# Mutating a nanobody against a bacterial CPCC domain

The site on this bacterial cysteine-rich CPCC domain-containing protein mixes exposed hydrophobic side chains with charges of both signs. A binder must cover the former without stranding the latter away from water.

Target sequence: MKYTCPCCGYKTLEEEPPGTFDICSICFWEDDNVQFDDPDYEGGANEESLRQYQKAFLMRHVNQKLPDNNERDPNWIPLFEK

Starting nanobody (VHH): EVQLVESGGGLVQPGGSLRLSCTASGMDFWIIYMGWYRQAPGNQRELAATISLDGSTDYADSVKGRFTISRDKNTVYLQMNSLKPEDTAVYYCHLDVLDRGLESHEYWGQGTQVTVSS

In silico complex, binder last:
């Protein structure tokens, strides 16, 4: 069973976030519970905050095709929608 | 149905200013890039300016310092100052979006004429 990456919405994590320190195989976000709890916190396991990293991923994704065989969580929404 | 409504074009003298706007409606997408392309008669359509989801901007060299792009929700603006006859073109609003399934789409406006002439 794979769990949803909070950054990109793909089911890539081996353990249920937050705080697993698993690294998403799609967007490479490292699951840091401090950055999960505060999406604007910079300088945790990831240099950028979750919000910054997610925007960068979405900007890159519109220009790049990812493998079609990755399962996505249909209930995931980006932070700027909240 | 997705609709792009462009406005702000017209005839202006050299050195003048115009402000273009483009509003997207009828969409259930996340807008990642917004921008303006332009096409002069006999030329290929070329990038004038873009603005990304994070606010980063990119300008053609020919318009840097004179044009300023901005976005607010589903609307993109292009402030065009110090206009030159060389800026005469049809200006097209352009959007790069992601649907809720993270599939990419792009949309183009119908174009608005900008004419810079004495």
């Amino acid at each position: 069973m794979k769990y949803t990456c909070p950054c990109c919405g793909y089911k890539t994590l081996e353990e249920e976030p937050p705080g697993t320190f698993d690294i998403c195989s799609i967007c490479f976000w490292e699951d840091d519970n401090v950055q999960f709890d505060d999406p604007d916190y910079e300088g945790g396991a990831n240099e950028e905050s979750l919000r910054q990293y997610q925007k960068a991923f979405l900007m890159r994704h519109v220009n790049q095709k990812l493998p079609d065989n990755n399962e996505r969580d249909p209930n995931w929404i980006p932070l700027f929608e909240k | 149905e997705v609709q792009l409504v462009e406005s702000g074009g017209g005839l202006v003298q050299p050195g003048g200013s115009l402000r273009l706007s483009c509003t997207a409606s009828g969409m259930d997408f996340w807008i990642i890039y917004m921008g303006w392309y332009r096409q002069a008669p006999g030329n290929q359509r070329e990038l004038a300016a873009t603005i990304s989801l994070d606010g980063s901007t990119d300008y053609a060299d020919s318009v840097k310092g004179r044009f300023t792009i901005s976005r607010d929700k589903n609307t993109v603006y292009l402030q065009m100052n110090s206009l030159k006859p060389e800026d005469t073109a049809v200006y097209y609003c352009h959007l790069d979006v992601l649907d809720r399934g993270l599939e990419s789409h792009e949309y183009w406006g119908q174009g608005t004429q900008v004419t810079v002439s004495s």

Numbering runs sequentially along each chain rather than by an antibody scheme. All structures and outcomes are computed, not measured.

Initially, binder I32 and Y33 (CDR1), L53 (CDR2) and L98 (CDR3) cover a target helix bearing L58, M59 and V62, while binder W30, R100 and L102 reach the neighboring loops. Each design mutates the working design, the best one so far.

## 1. W30Y, D54W, V97M and G101E

Incorporating these mutations is predicted to reduce affinity sharply. Binder W30 originally lies against target W76, P78 and F80 and hydrogen-bonds to E81, while D54 touches target M59 and positions 97 and 101 are peripheral. The variant has no reliable bound pose. Tyrosine may cover the loop less well than tryptophan, but its effect is not isolated.

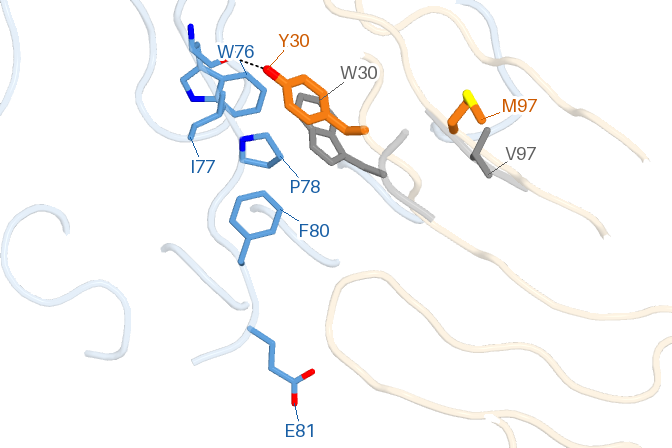
W30Y and V97M with target W76, P78, F80 and E81, showing old side chains in gray, new ones in orange and target residues in blue. In every panel, a dashed line is a polar contact in that particular model; the text goes by what most predictions agree on, which may be fewer bonds.

## 2. Y33R, L98R, L102I and S104P

This variant behaves computationally as a severely compromised binder, with no dependable placement. Arginines replace binder Y33 and L98, both of which rest on target V62, and burying charge there is probably costly. Proline also removes the binder S104 hydroxyl, at a position that hydrogen-bonds to the target V62 backbone.

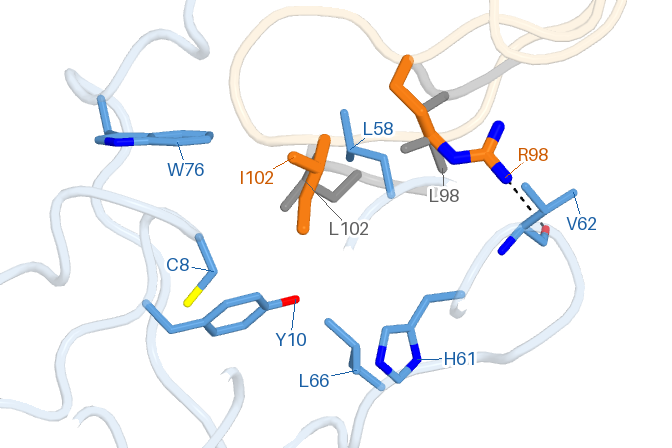
L102I and L98R with target Y10, L58, H61 and V62.

## 3. I32G, L53V, D54Y and D96N

What is modeled here is a quadruple mutant, and it appears to impair binding greatly. Binder I32 and L53 normally share target L58 and M59. Glycine removes the first side chain and valine shortens the second, which may leave the helix poorly covered. No trustworthy complex is available to confirm this.

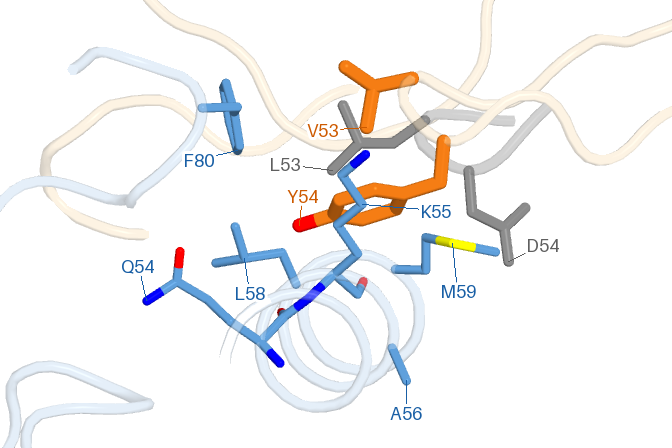
D54Y and L53V, overlaid on the earlier pose, with target K55, L58, M59 and F80.

## 4. I32L, Y33R, V97Y and L102S

These mutations likely disfavor complex formation strongly, and the binding mode is unresolved. Binder L102 in CDR3 ordinarily packs against target Y10 and R72, which small, polar serine would struggle to do. Arginine again replaces an aromatic ring beside target M59 and V62.

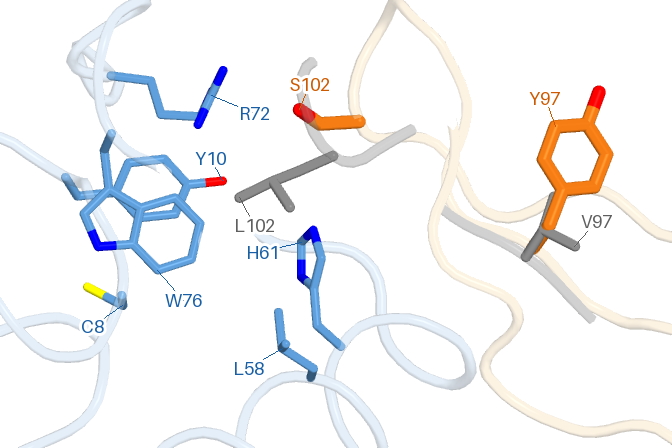
L102S and V97Y, overlaid on the earlier pose, with target Y10, H61, R72 and W76.

## 5. D96E, R100T, G101R and S104I

Incorporating these CDR3 mutations is expected to lower affinity markedly. Threonine cannot keep the salt bridge from binder R100 to target E81, isoleucine lacks the S104 hydroxyl, and the new R101 would bring positive charge near target R72. Without a credible pose, these possible causes cannot be separated.

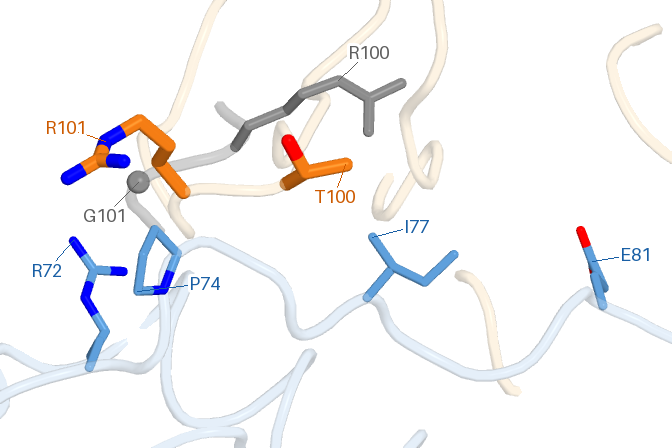
R100T and G101R with target R72, P74, I77 and E81.

## 6. L53G, L98I, G101E and L102Y

This variant is predicted to be a much poorer binder and finds no convincing position on the target. Glycine deletes the binder L53 side chain that spans target K55, L58, M59 and F80. Both contacting CDR3 leucines also change shape, so disrupted hydrophobic packing is a plausible cause.

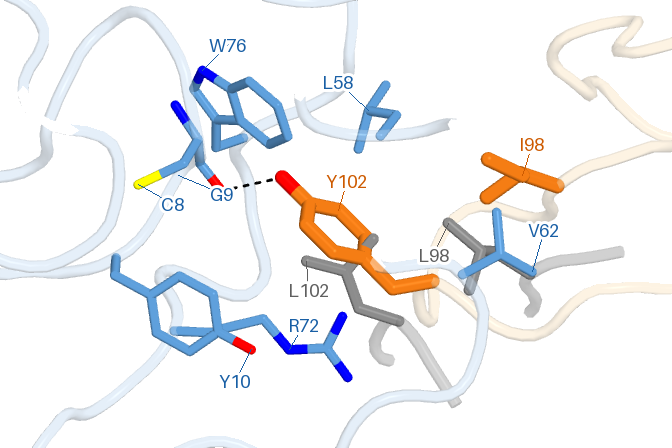
L102Y and L98I with target Y10, L58, V62, R72 and W76.

## 7. Y33I

The modeled mutation is Y33I alone, and it appears to leave binding essentially unaffected. Binder Y33 touches target M59 and V62, whereas isoleucine reaches only V62, against which binder D96 now also settles. An aromatic ring therefore seems dispensable here. The working design keeps tyrosine.

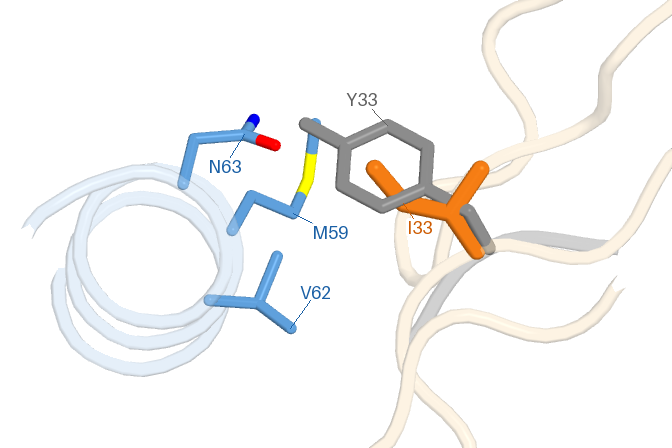
Y33I with target M59, V62 and N63.

## 8. Y33W, S52G and D54Y

This combination likely disfavors the complex heavily. All three original binder residues contact target M59. Two become bulkier and one loses its side chain, which could spoil the fit around the methionine, although the new pose is too uncertain to interpret.

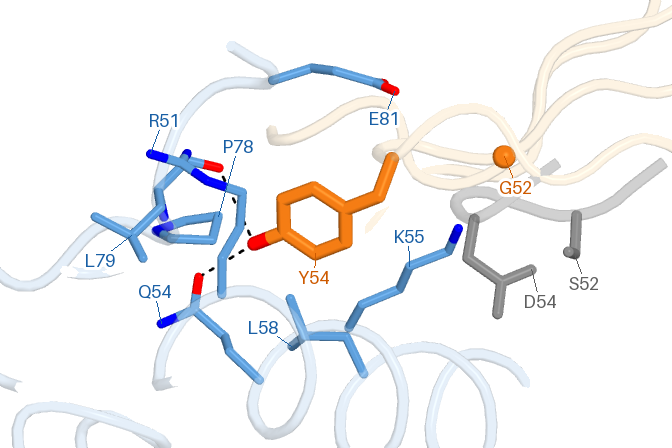
D54Y and S52G with target R51, Q54, K55 and L58.

## 9. Y33V, L53Y, D54V and D96L

Incorporating these mutations is computed to reduce affinity steeply, leaving no well-defined complex. Tyrosine may be too large for the space binder L53 occupies between the target helix and F80, and two aspartates give way to nonpolar residues. Added hydrophobicity does not appear sufficient in itself.

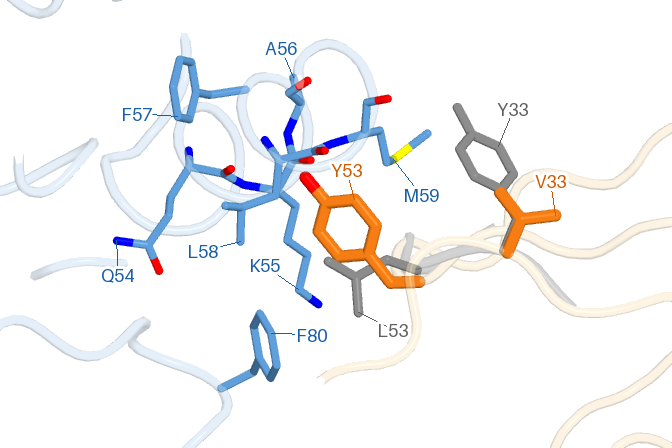
L53Y and Y33V, overlaid on the earlier pose, with target K55, L58, M59 and F80.

## 10. L53Y, L98Q, L102F and S104D

This variant behaves in the prediction as a far weaker binder, without a reliable pose. Glutamine puts a polar amide where binder L98 meets target L58, H61 and V62, and aspartate brings charge beside V62. Both seem ill suited to that surface, though the rings at binder positions 53 and 102 may also contribute.

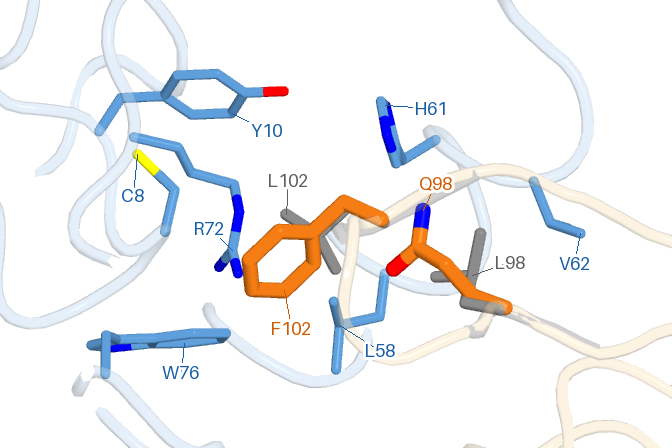
L102F and L98Q, overlaid on the earlier pose, with target Y10, L58, H61, V62 and W76.

## 11. R100D

What is modeled in this case is a charge reversal in CDR3, and it appears to enhance binding. Binder R100 pairs with target E81, whereas D100 pairs with target K82, as binder D28 now does too. Binder W30 gives up target W76 and E81, gaining I77 and a hydrogen bond to the F80 backbone.

The target's C-terminus offers either charge, and engaging its lysine seems the better arrangement. R100D enters the working design.

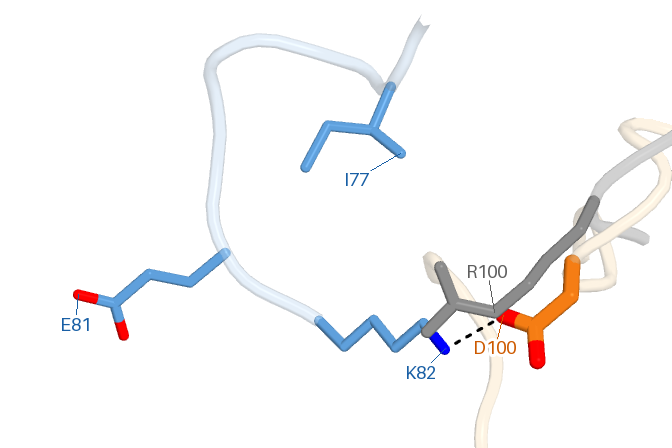
R100D with target I77, E81 and K82.

## 12. W30F, S52T, D96F and G101P

These mutations likely disfavor binding by a wide margin, and no dependable pose emerges. In the working design, binder W30 hydrogen-bonds to the target F80 backbone, D96 to target N63, and the G101 backbone to target R72. Phenylalanine has no polar side-chain group and proline constrains the backbone, so any of these bonds could be at risk.

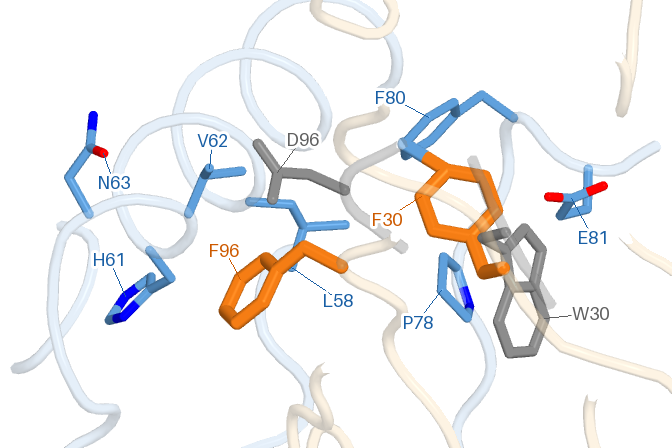
W30F and D96F with target V62, N63, P78 and F80.

## 13. S52E

Incorporating S52E is predicted to reduce affinity drastically. Binder S52 in CDR2 sits against target M59, and the glutamate variant cannot be placed with confidence. This mutation alone accounts for the loss in the current background, but the contacts do not establish why.

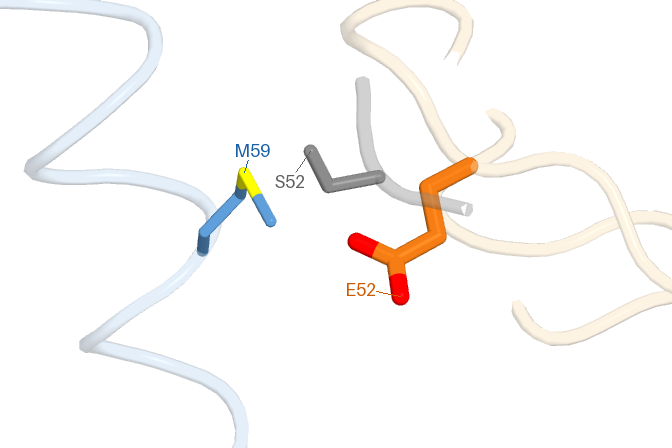
S52E with target M59.

## 14. L53V, G101D and S104A

This variant behaves in the model as an improved binder. Binder V53 retains leucine's contacts with target K55, M59 and F80. D101 keeps the backbone hydrogen bond to target R72 while placing negative charge nearby. A104 stays on target V62 but loses serine's contact and hydrogen bond with N63. Binder D54 gains packing against target K55, and L98 against V62.

Smaller side chains may let the loops seat better, but no mutation can be credited individually. All three are carried forward, including L53V, which also occurs in the unfavorable design 3.

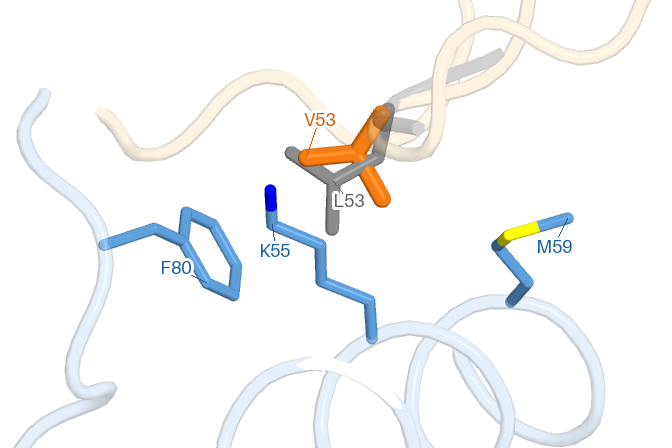
L53V with target K55, M59 and F80.

## 15. F29P, D54S, D96S and A104V

The modeled set of four mutations appears to impair binding severely, and the pose is unresolved. Serines replace binder D54, beside target K55, and D96, which hydrogen-bonds to target N63. Loss of these carboxylates may matter, as may a proline next to binder W30 or extra bulk against target V62.

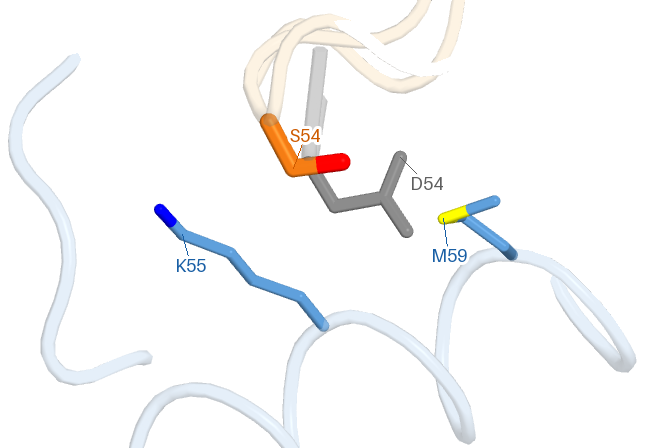
D54S, overlaid on the earlier pose, with target K55 and M59.

## 16. S52E, S56D, D58K and H105Y

Together these mutations likely favor complex formation. Binder E52 keeps serine's contact with target M59 and forms a salt bridge to target K55. Binder D56, where serine only grazed M59, also pairs with K55, as does the existing D54. Binder positions 58 and 105 make no persistent target contact before or after. Binder V53 leaves target K55 and M59, Y33 loses a hydrogen bond to the M59 backbone, and L102 gains target F57.

The acidic cluster around the lysine is a plausible source of the gain. Because S52E is strongly unfavorable alone in design 13, its effect seems to depend on these companions or on the mutations from design 14. All four join the working design.

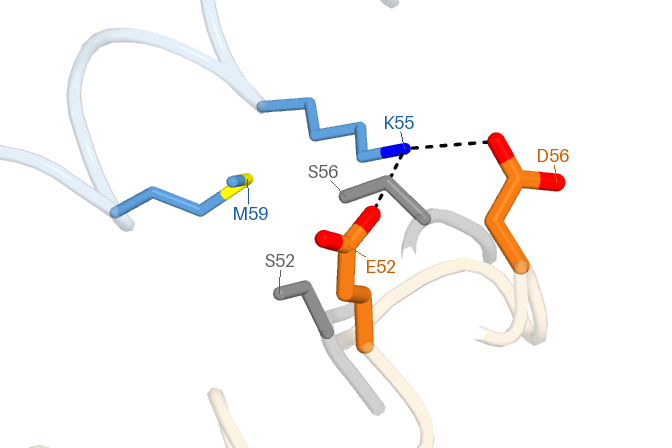
S52E and S56D with target K55 and M59.

## 17. Y33F

Incorporating Y33F is not expected to alter affinity appreciably. Phenylalanine covers target M59 and V62 as tyrosine does, suggesting that the hydroxyl adds little. Elsewhere, binder D101 gains a backbone hydrogen bond to target R72, and L102 loses target F57. The mutation is not retained.

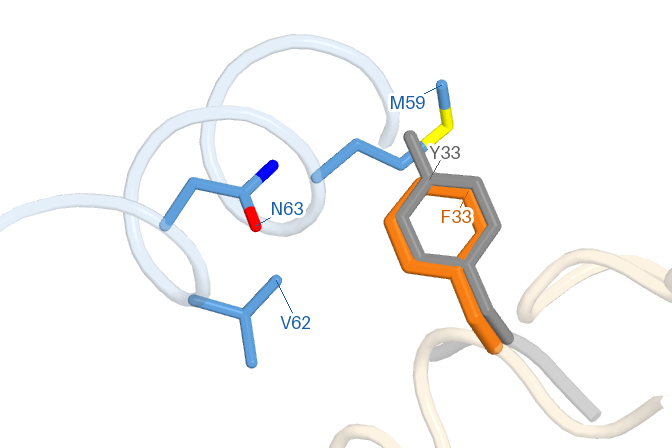
Y33F with target M59, V62 and N63.

## 18. D54Y, D100N and L102Y

This variant is predicted to be a greatly compromised binder. Binder Y54 adds contact with target R51 and a hydrogen bond to Q54 but forfeits the K55 salt bridge. N100 keeps its backbone bond to target R72, yet both it and binder D28 lose their pairing with target K82. Binder Y102 reaches target Y10 and hydrogen-bonds to the C8 backbone, giving up W76 and the backbone bond to H61. The new contacts apparently cannot offset the lost ones, notably the ion pairs.

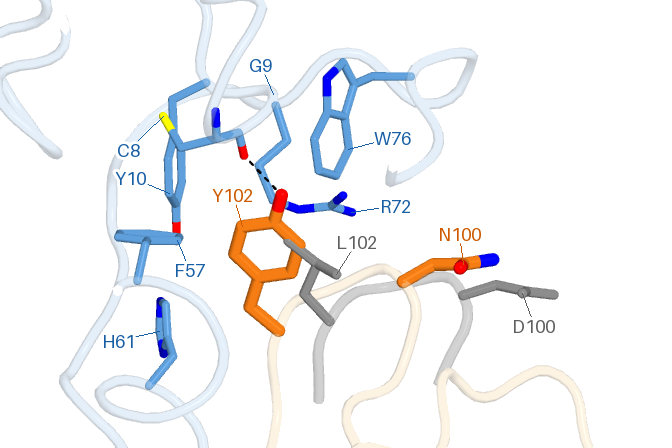
L102Y and D100N with target C8, Y10, F57, H61 and R72.

## What the target asks of a binder

The best design overall is design 16, which carries S52E, L53V, S56D, D58K, R100D, G101D, S104A and H105Y. It has a confidently modeled interface and is predicted to bind far better than the starting nanobody.

Final sequence: EVQLVESGGGLVQPGGSLRLSCTASGMDFWIIYMGWYRQAPGNQRELAATIEVDGDTKYADSVKGRFTISRDKNTVYLQMNSLKPEDTAVYYCHLDVLDDDLEAYEYWGQGTQVTVSS

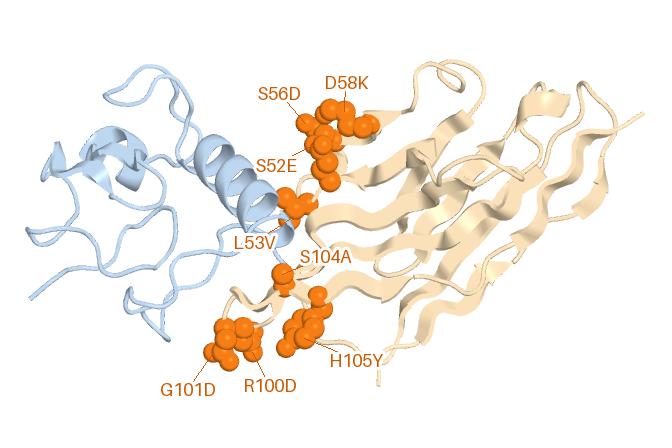
The final complex, with the target in pale blue, the binder in pale orange and side chains that differ from the start as orange spheres.

The predictions favor a hydrophobic center with an acidic rim. Binder I32, Y33, L98 and A104 cover the helix around target V62, and position 33 accepts isoleucine or phenylalanine equally well. Binder W30 and V53 meet target F80, while L102 lies against target F57, R72 and W76.

At the rim, binder E52, D54 and D56 pair with target K55, D28 and D100 with target K82, and D101 with target R72. Only D100 shows a predicted benefit in isolation, and E52 is favored only in combination.

The predictions argue against placing charge on the hydrophobic center, deleting its packing side chains, or trading rim acids for neutral residues. Every design that replaces binder W30, I32, D54, D96, L98 or L102 fares much worse, although each carries other mutations, so these residues are prudent to keep rather than proven essential.